# Reshaping an antibody against a Bradyrhizobium transcriptional regulator

The target is a transcriptional regulator from Bradyrhizobium, or possibly one domain of it. The site spans two helical stretches and the loop at the end of the chain.

Target sequence: MIKKRNRTRPVLTLQERLNKFTQEARAAAKKLPAGTERHMLLQKARDGEAASEMERWLSSHDLQSPK

Starting antibody Fv: VH: QVQLVESGGGVVQPGRSLRLSCAASGFTFSLYSMHWVRQAPGKGLEWVAVIGLDGSNKYYADSVKGRFTISRDNSKNTLYLQMNSLRAEDTAVYYCARVTFDPETGSFTLSIWGQGTMVTVSS VL: DIQMTQSPSTLSASVGDRVTITCRASQSISSYLAWYQQKPGKAPKLLIYKASNLQSGVPLRFSGSGSGTEFTLTISSLQPDDFATYYCQQGRYSWTFGQGTKVEIK

In silico complex, binder last:
């Protein structure tokens, strides 16, 4: 039996998924007052940005630290 | 609280296989590259392998290429090291480590470590 | 592969001494070097990243310098808590640790 993907939506690249994750976390944080939950969502957004940099670095030909 | 816990170490004979696990908690595991680092008794630290966020990018130290396989299961928040064709020189404490990014310097460092699990390869 | 060579391998010092540990790379790693401290039975602890930046919570007596192929870790006034083994690590081209420098009490 062939395992099938949902054919009605595009397959996002890892970078596109990370960007979407980051943008969603920032948008959710904007809806909250200052506090622990807002801080956690902003940290998730920073984590998504860092993840994008790490993926770029690991995919590079030279494995150089990002700038 | 961010935590990494290694398991699966033990005593094995040369030529045998062993699989290490590293259970992660307190952070979004799928957003971090993960490393294995080992330390032979009384010796220094030796980097072993790194794996990217979705498991597609993997890099190994020359000393383990072709024998060790790093992998991850993001649905279980777990990092693995499959060690085949073990040799006496593979005897070490094995640590898993998480990379931390500093945006001001643009650097990636191993700032979060597990406690380690001991692998002994002897006749 | 980049070779990382630390000197000295072992260093005996007294509380209050200024301690300097050197790390040399076999080819330029720009400033992509980190320093770690390790005590027996414990995992390494990050001290310095990108040659000269102090990790949060690390005492100000620790400092790092260098770029290219030569790097130093300095402890300006050695304290009892500083007797440990220190490792440099390059992060420019994969990841390579130096062999370590053990700082012992004299």
């Amino acid at each position: 039996m062939i395992k099938k993907r949902n054919r009605t939506r595009p397959v996002l690249t890892l970078q596109e998924r990370l960007n979407k994750f980051t943008q969603e976390a920032r948008a959710a944080a904007k809806k909250l007052p200052a506090g622990t939950e807002r801080h956690m969502l902003l940290q998730k957004a920073r984590d998504g940005e860092a993840a994008s940099e790490m993926e770029r670095w690991l995919s590079s030909h030279d494995l150089q630290s990002p700038k | 609280q961010v935590q990494l816990v290694e398991s699966g170490g033990g005593v094995v004979q040369p030529g045998r296989s062993l699989r290490l696990s590293c259970a992660a908690s307190g952070f979004t595991f799928s957003l971090y590259s993960m490393h294995w680092v080992r330390q032979a008794p009384g010796k220094g630290l030796e980097w072993v392998a790194v794996i990217g966020l979705d498991g597609s990018n993997k890099y190994y130290a020359d000393s383990v290429k072709g024998r060790f396989t790093i992998s991850r299961d993001n649905s279980k928040n777990t990092l693995y090291l499959q060690m085949n064709s073990l040799r006496a020189e593979d005897t070490a404490v094995y640590y898993c480590a998480r990379v931390t990014f500093d945006p001001e310097t643009g650097s990636f460092t191993l700032s979060i470590w597990g406690q380690g699990t001991m692998v002994t390869v002897s006749s | 592969d980049i070779q990382m060579t630390q000197s000295p391998s072992t260093l005996s010092a007294s509380v209050g001494d200024r301690v300097t540990i050197t790390c040399r790379a076999s080819q330029s790693i720009s400033s992509y070097l980190a320093w770690y401290q390790q005590k027996p039975g414990k995992a390494p602890k990050l001290l310095i990243y990108k040659a000269s930046n102090l990790q949060s919570g690390v005492p100000l007596r620790f400092s790092g310098s260098g770029s290219g192929t030569e790097f130093t870790l300095t402890i300006s006034s050695l304290q009892p808590d500083d007797f440990a083994t220190y490792y440099c690590q390059q992060g420019r081209y994969s990841w390579t640790f130096g062999q370590g420098t053990k700082v012992e009490i004299k």

Nothing here is measured: every structure and every effect on binding comes from a computational prediction.

Antibody residues carry HC for the heavy chain or LC for the light chain, numbered sequentially along each. Residues without a prefix are the target's. Each step is compared with the baseline, the best design up to that point, and is carried forward only if it improves on it.

## The helices and the tail

What happens with HC L53->F and LC R92->Y? HC L53 rests against L18 and A51, while LC R92 only grazes W57 and the tail from D62 to S65. The pair is predicted to weaken binding sharply. No reliable placement of the antibody emerges, so there are no new contacts to read. One ring or both may be too bulky.

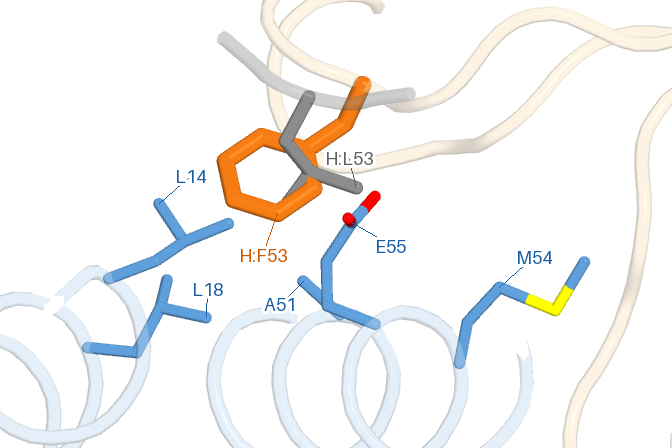
HC L53->F near L18, A51 and E55, with the old side chain gray, the new one orange and target residues blue, as in all the close-ups. The close-ups each come from a single predicted structure, whose polar contacts are dashed; a bond that most other predictions lack is treated as absent in the text.

How does the light chain take LC Y32->D, LC R92->K and LC Y93->S? LC Y32 lies against S65, and the other two only brush the region around D62 and L63. The modelled interaction is essentially unchanged. None of the new residues holds a lasting contact, which suggests that the old ones contribute little in this design.

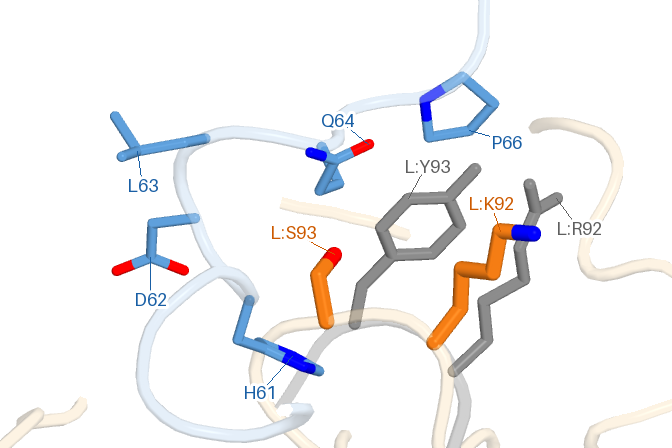
LC R92->K and LC Y93->S beside D62, L63, Q64 and P66.

## Along the E53 to S59 helix

What about HC N57->I with HC F101->Y? The asparagine hydrogen bonds to E55 and S59 and touches L58, and the phenylalanine covers A50 and E53. This design is predicted to bind better, and it becomes the baseline.

HC I57 gives up the hydrogen bonds and settles against L58 and S59, while HC Y101 keeps the same partners. LC W95 also reaches L58, and LC Y93 meets P66. Better nonpolar cover for L58 is a plausible reason, though the credit cannot be split between the mutations.

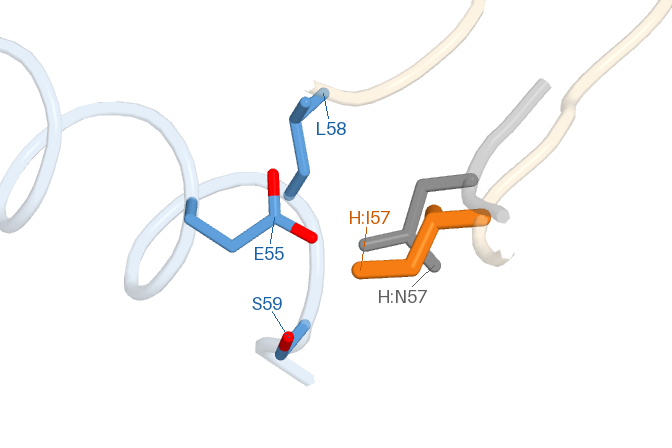
HC N57->I next to E55, L58 and S59.

Where do HC Y32->V and HC S33->E lead? The tyrosine skims D47, and the serine sits against M54. The change is computed to be unfavorable. HC E33 reaches M54 and L58 but brings its negative charge close to E55, and HC V32 hardly meets M54. The antibody moves and loses contacts with L14, L58 and P66. Charge repulsion beside a greasy patch may be responsible.

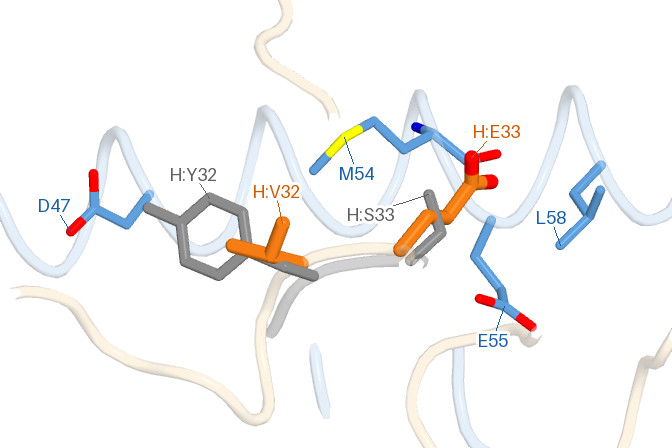
HC S33->E and HC Y32->V with D47, M54, E55 and L58.

Do the conservative mutations HC L53->I and HC S56->T matter? HC L53 touches L18, A51 and E55, with a backbone hydrogen bond to E55, which HC S56 just brushes. The design ranks level with the baseline. Isoleucine keeps the bond and trades A51 for L14, and threonine finds no regular partner. One aliphatic side chain seems to stand in for the other.

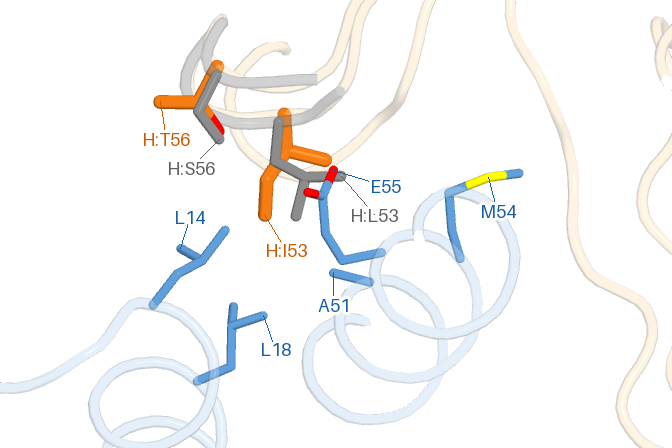
HC L53->I and HC S56->T near L14, L18, A51 and E55.

What comes of HC S33->R, LC R92->Y and LC Y93->Q? The old residues contact M54, the fringe of W57, D62 and L63, and P66, respectively. The modelled interaction gets much weaker.

HC R33 forms a salt bridge with E55, and HC D54 gains one with R17, but the antibody is displaced. HC Y59 loses its hydrogen bond to the L58 backbone, and the new light chain residues only skim the tail. The salt bridges apparently cannot make up for the disturbed fit.

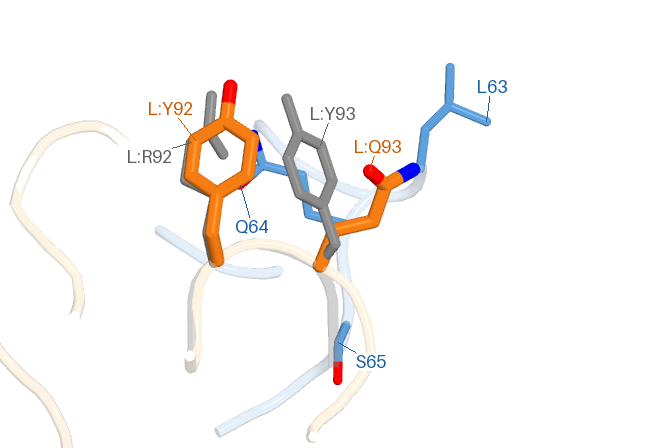
LC Y93->Q and LC R92->Y near L63, Q64 and S65, with the old antibody overlaid on the new pose.

How do three new rings fare, in HC Y32->F, HC G52->F and LC R92->Y? The old contacts are all faint: HC Y32 with D47, HC G52 with E55 and L58, and LC R92 around W57. The design ranks far lower.

HC F32 meets D47, LC Y92 grazes W57, and HC F52 presses against L14, M54, E55 and L58. Meanwhile the antibody repositions, and HC L53 loses both L18 and its bond to E55. A ring in place of glycine may pry the loop from its seat.

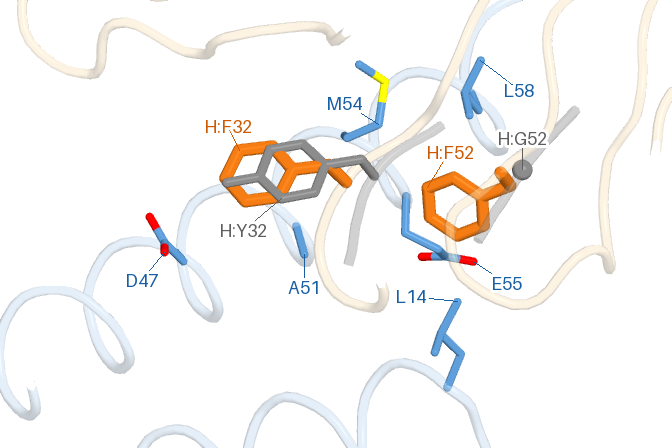
HC G52->F and HC Y32->F among L14, D47, M54, E55 and L58.

## Around A50, A51 and the tail

What follows from HC Y101->S, LC Y93->M and LC S94->F? HC Y101 covers A50 and E53, LC Y93 touches P66, and LC S94 skims L63. These mutations are predicted to weaken binding.

LC F94 spreads along L63 to P66, but LC M93 makes only glancing contact and HC S101 scarcely reaches A50. Although HC P103 now meets A50 and E53, losing the ring there may cost more than the tail contacts return.

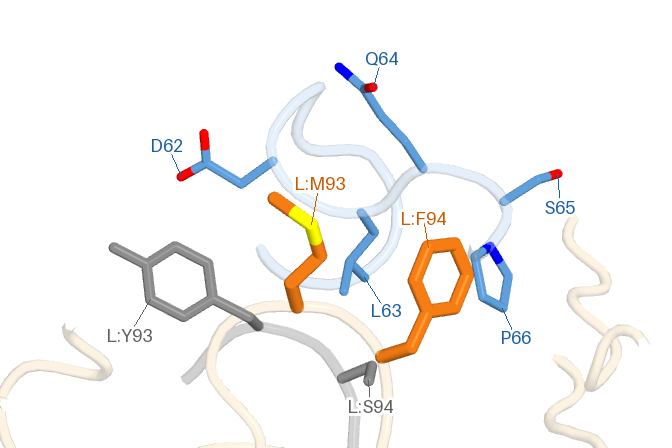
LC Y93->M and LC S94->F along the tail from D62 to P66.

What is the effect of HC L31->F, HC S33->V and LC R92->K? HC L31 touches F21 and A51, HC S33 touches M54, and LC R92 lies loosely by W57, D62 and L63. The combination is predicted to strengthen binding, and all three mutations enter the baseline.

HC F31 bridges the helical stretches, adding L18, D47 and G48 to the old partners. HC V33 spans M54 and L58, and LC K92 makes a backbone hydrogen bond with W57. Nearby, HC L53 switches from L18 to L14. Fuller hydrophobic packing probably helps, but no mutation is isolated, and the lysine has already appeared in a neutral step.

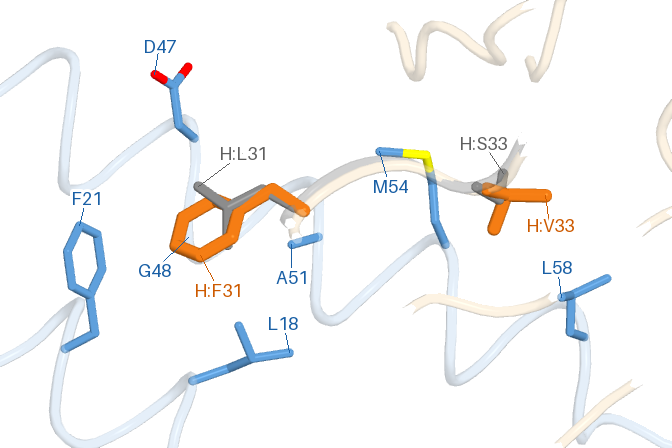
HC L31->F and HC S33->V facing L18, F21, A51, M54 and L58.

## From L14 across to W57

Does anything change with HC D54->M and LC W95->F? The aspartate touches L14 and sits near the like charge of E55, while the tryptophan contacts W57, L58, L63 and P66. Predicted binding stays about the same. Methionine keeps L14 without the repulsion, and phenylalanine keeps everything but L58. Either both effects are small or they cancel.

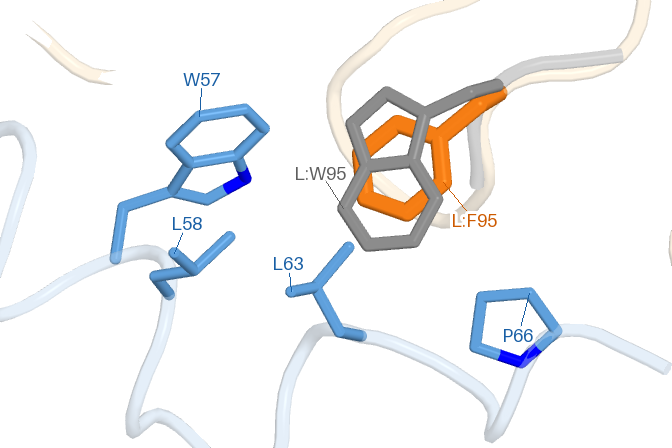
LC W95->F beside W57, L58, L63 and P66.

What do HC L53->I, HC Y59->L and LC S94->G do together? HC L53 touches L14 and A51 and bonds to E55. HC Y59 touches L63 and hydrogen bonds to the L58 backbone, and LC S94 brushes L63 and Q64. The result ranks lower.

HC I53 preserves its contacts, and LC G94 still grazes L63. HC L59 keeps L63 but has no hydroxyl to bond with L58, and LC Y93 loses a backbone bond to Q64. Since isoleucine was tolerated earlier, the lost bonds are the likelier cause.

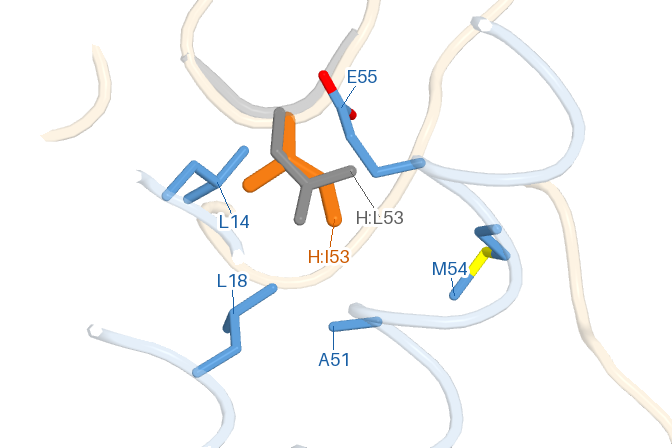
HC L53->I among L14, A51, M54 and E55.

How does the site respond to HC L53->K and HC D54->H? Both old residues touch L14, and the leucine also meets A51 and E55. The pair is computed to be strongly unfavorable, and the complex is too uncertain to interpret. Lysine might seem to suit E55, but it could also put a charge against nonpolar L14 and A51.

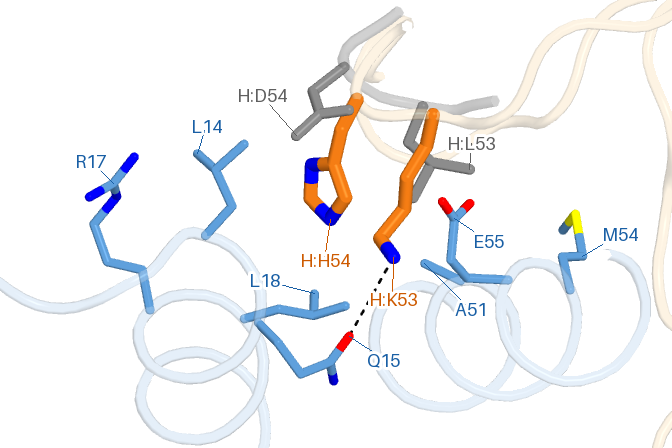
HC L53->K and HC D54->H near L14, R17, A51 and E55.

What about HC F108->M alongside LC Y93->W? HC F108 lies over M54 and W57, and LC Y93 touches D62 and shares a backbone hydrogen bond with Q64. The computed effect is neutral. Methionine retains both partners, so an aromatic ring appears optional there. Tryptophan loses D62 but keeps the bond, which needs no particular side chain.

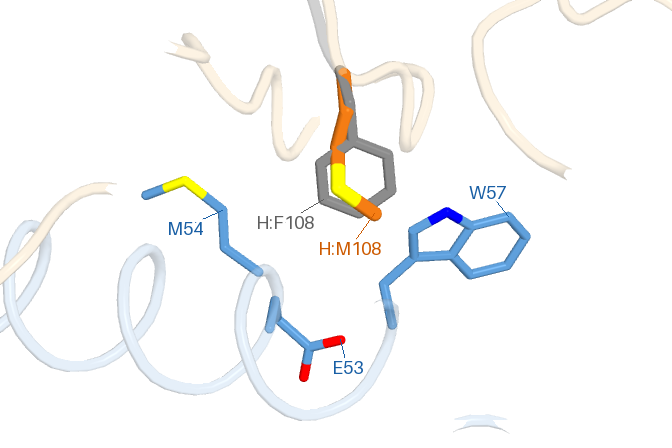
HC F108->M next to E53, M54 and W57.

## The surface around E55 and L58

Where do HC G52->D, HC L53->F and HC Y101->K leave the design? The glycine skims E55 and L58, the leucine meets L14, A51 and E55, and the tyrosine covers A50 and E53. It is predicted to bind far worse, with no trustworthy binding arrangement. Aspartate may repel E55 and phenylalanine may crowd the helices, but neither idea can be checked against contacts.

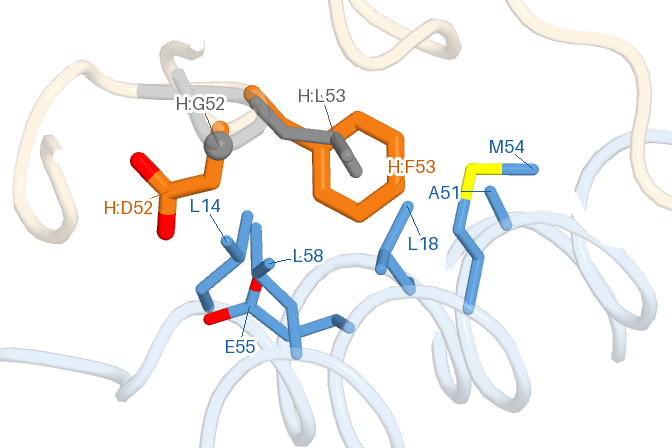
HC L53->F and HC G52->D near L14, A51, E55 and L58.

What happens with the opposite charge, HC G52->R, joined by HC I57->F? The glycine lies just off E55 and L58, and the isoleucine rests on L58 and S59. The modelled interaction gets far weaker, and again no dependable structure results. Aromatic, acidic and basic replacements for HC G52 all appear in much poorer designs. That hints at a lack of room, though each comes with other mutations.

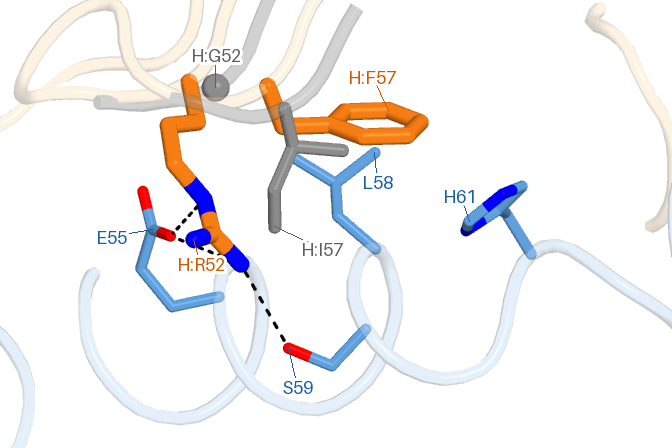
HC G52->R and HC I57->F beside E55, L58 and S59.

What if HC V33->S and HC I57->N restore two starting residues, together with LC K92->Y? The valine touches M54 and L58, the isoleucine touches L58 and S59, and LC K92 bonds to W57. This is predicted to weaken binding greatly.

HC S33 loses L58, HC N57 hydrogen bonds to S59, and LC Y92 bonds to Q64 and S65 instead of W57. HC L53 also loses its bond to E55. Thinner packing around L58 may contribute, but so may the tyrosine: every design carrying it ranks far lower.

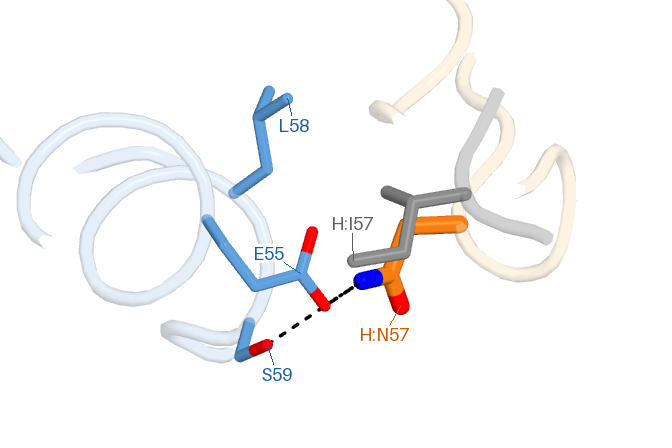
HC I57->N with E55, L58 and S59.

What do HC Y59->D and HC F108->I bring? The tyrosine touches L63 and bonds to the L58 backbone, and the phenylalanine covers M54 and W57. The design ranks below the baseline. HC D59 bonds to S65 instead, HC I108 keeps only W57, and LC W95 loses L58. Both replacements probably lack the reach of the residues they replace.

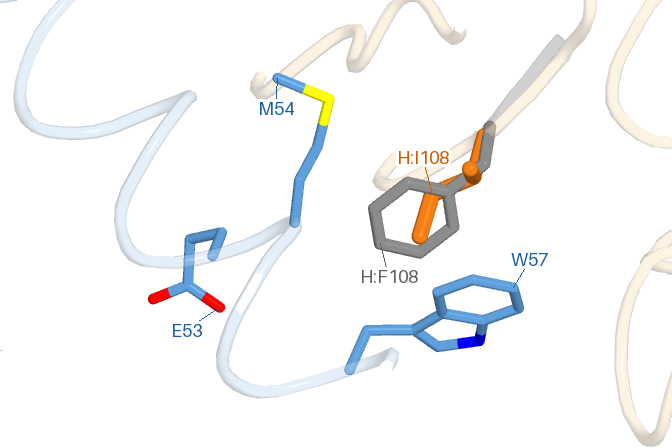
HC F108->I facing E53, M54 and W57.

## What the target wants

The best design carries HC L31->F, HC S33->V, HC N57->I, HC F101->Y and LC R92->K. It is predicted to bind far better than the starting antibody, with a confidently modelled interface.

Final sequence: VH: QVQLVESGGGVVQPGRSLRLSCAASGFTFSFYVMHWVRQAPGKGLEWVAVIGLDGSIKYYADSVKGRFTISRDNSKNTLYLQMNSLRAEDTAVYYCARVTYDPETGSFTLSIWGQGTMVTVSS VL: DIQMTQSPSTLSASVGDRVTITCRASQSISSYLAWYQQKPGKAPKLLIYKASNLQSGVPLRFSGSGSGTEFTLTISSLQPDDFATYYCQQGKYSWTFGQGTKVEIK

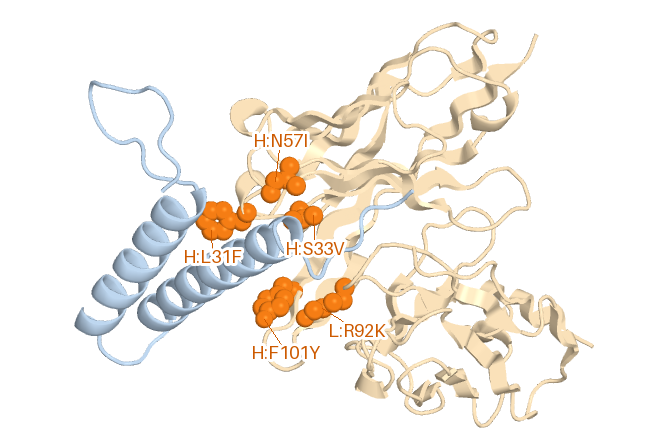
The final complex, with the target pale blue, the antibody pale orange and side chains that differ from the start as orange spheres.

The predictions favor close hydrophobic cover for the helices, though every mutation was tried in company. That means an aromatic HC F31 against L18, F21 and A51, compact aliphatic HC V33 and HC I57 around M54 and L58, and leucine or isoleucine at HC 53. They also favor a ring at HC 101 over A50 and E53, and phenylalanine or methionine at HC 108 over M54 and W57.

Toward the tail, the preferred residues are HC Y59 for its bond to the L58 backbone, LC K92 beside W57, and an aromatic at LC 95. LC 93 appears more forgiving.

The models argue against replacing HC G52, putting charge at HC 33, placing phenylalanine or lysine at HC 53, and using tyrosine at LC 92. Across these designs, they favor a snug nonpolar fit over a salt bridge to E55.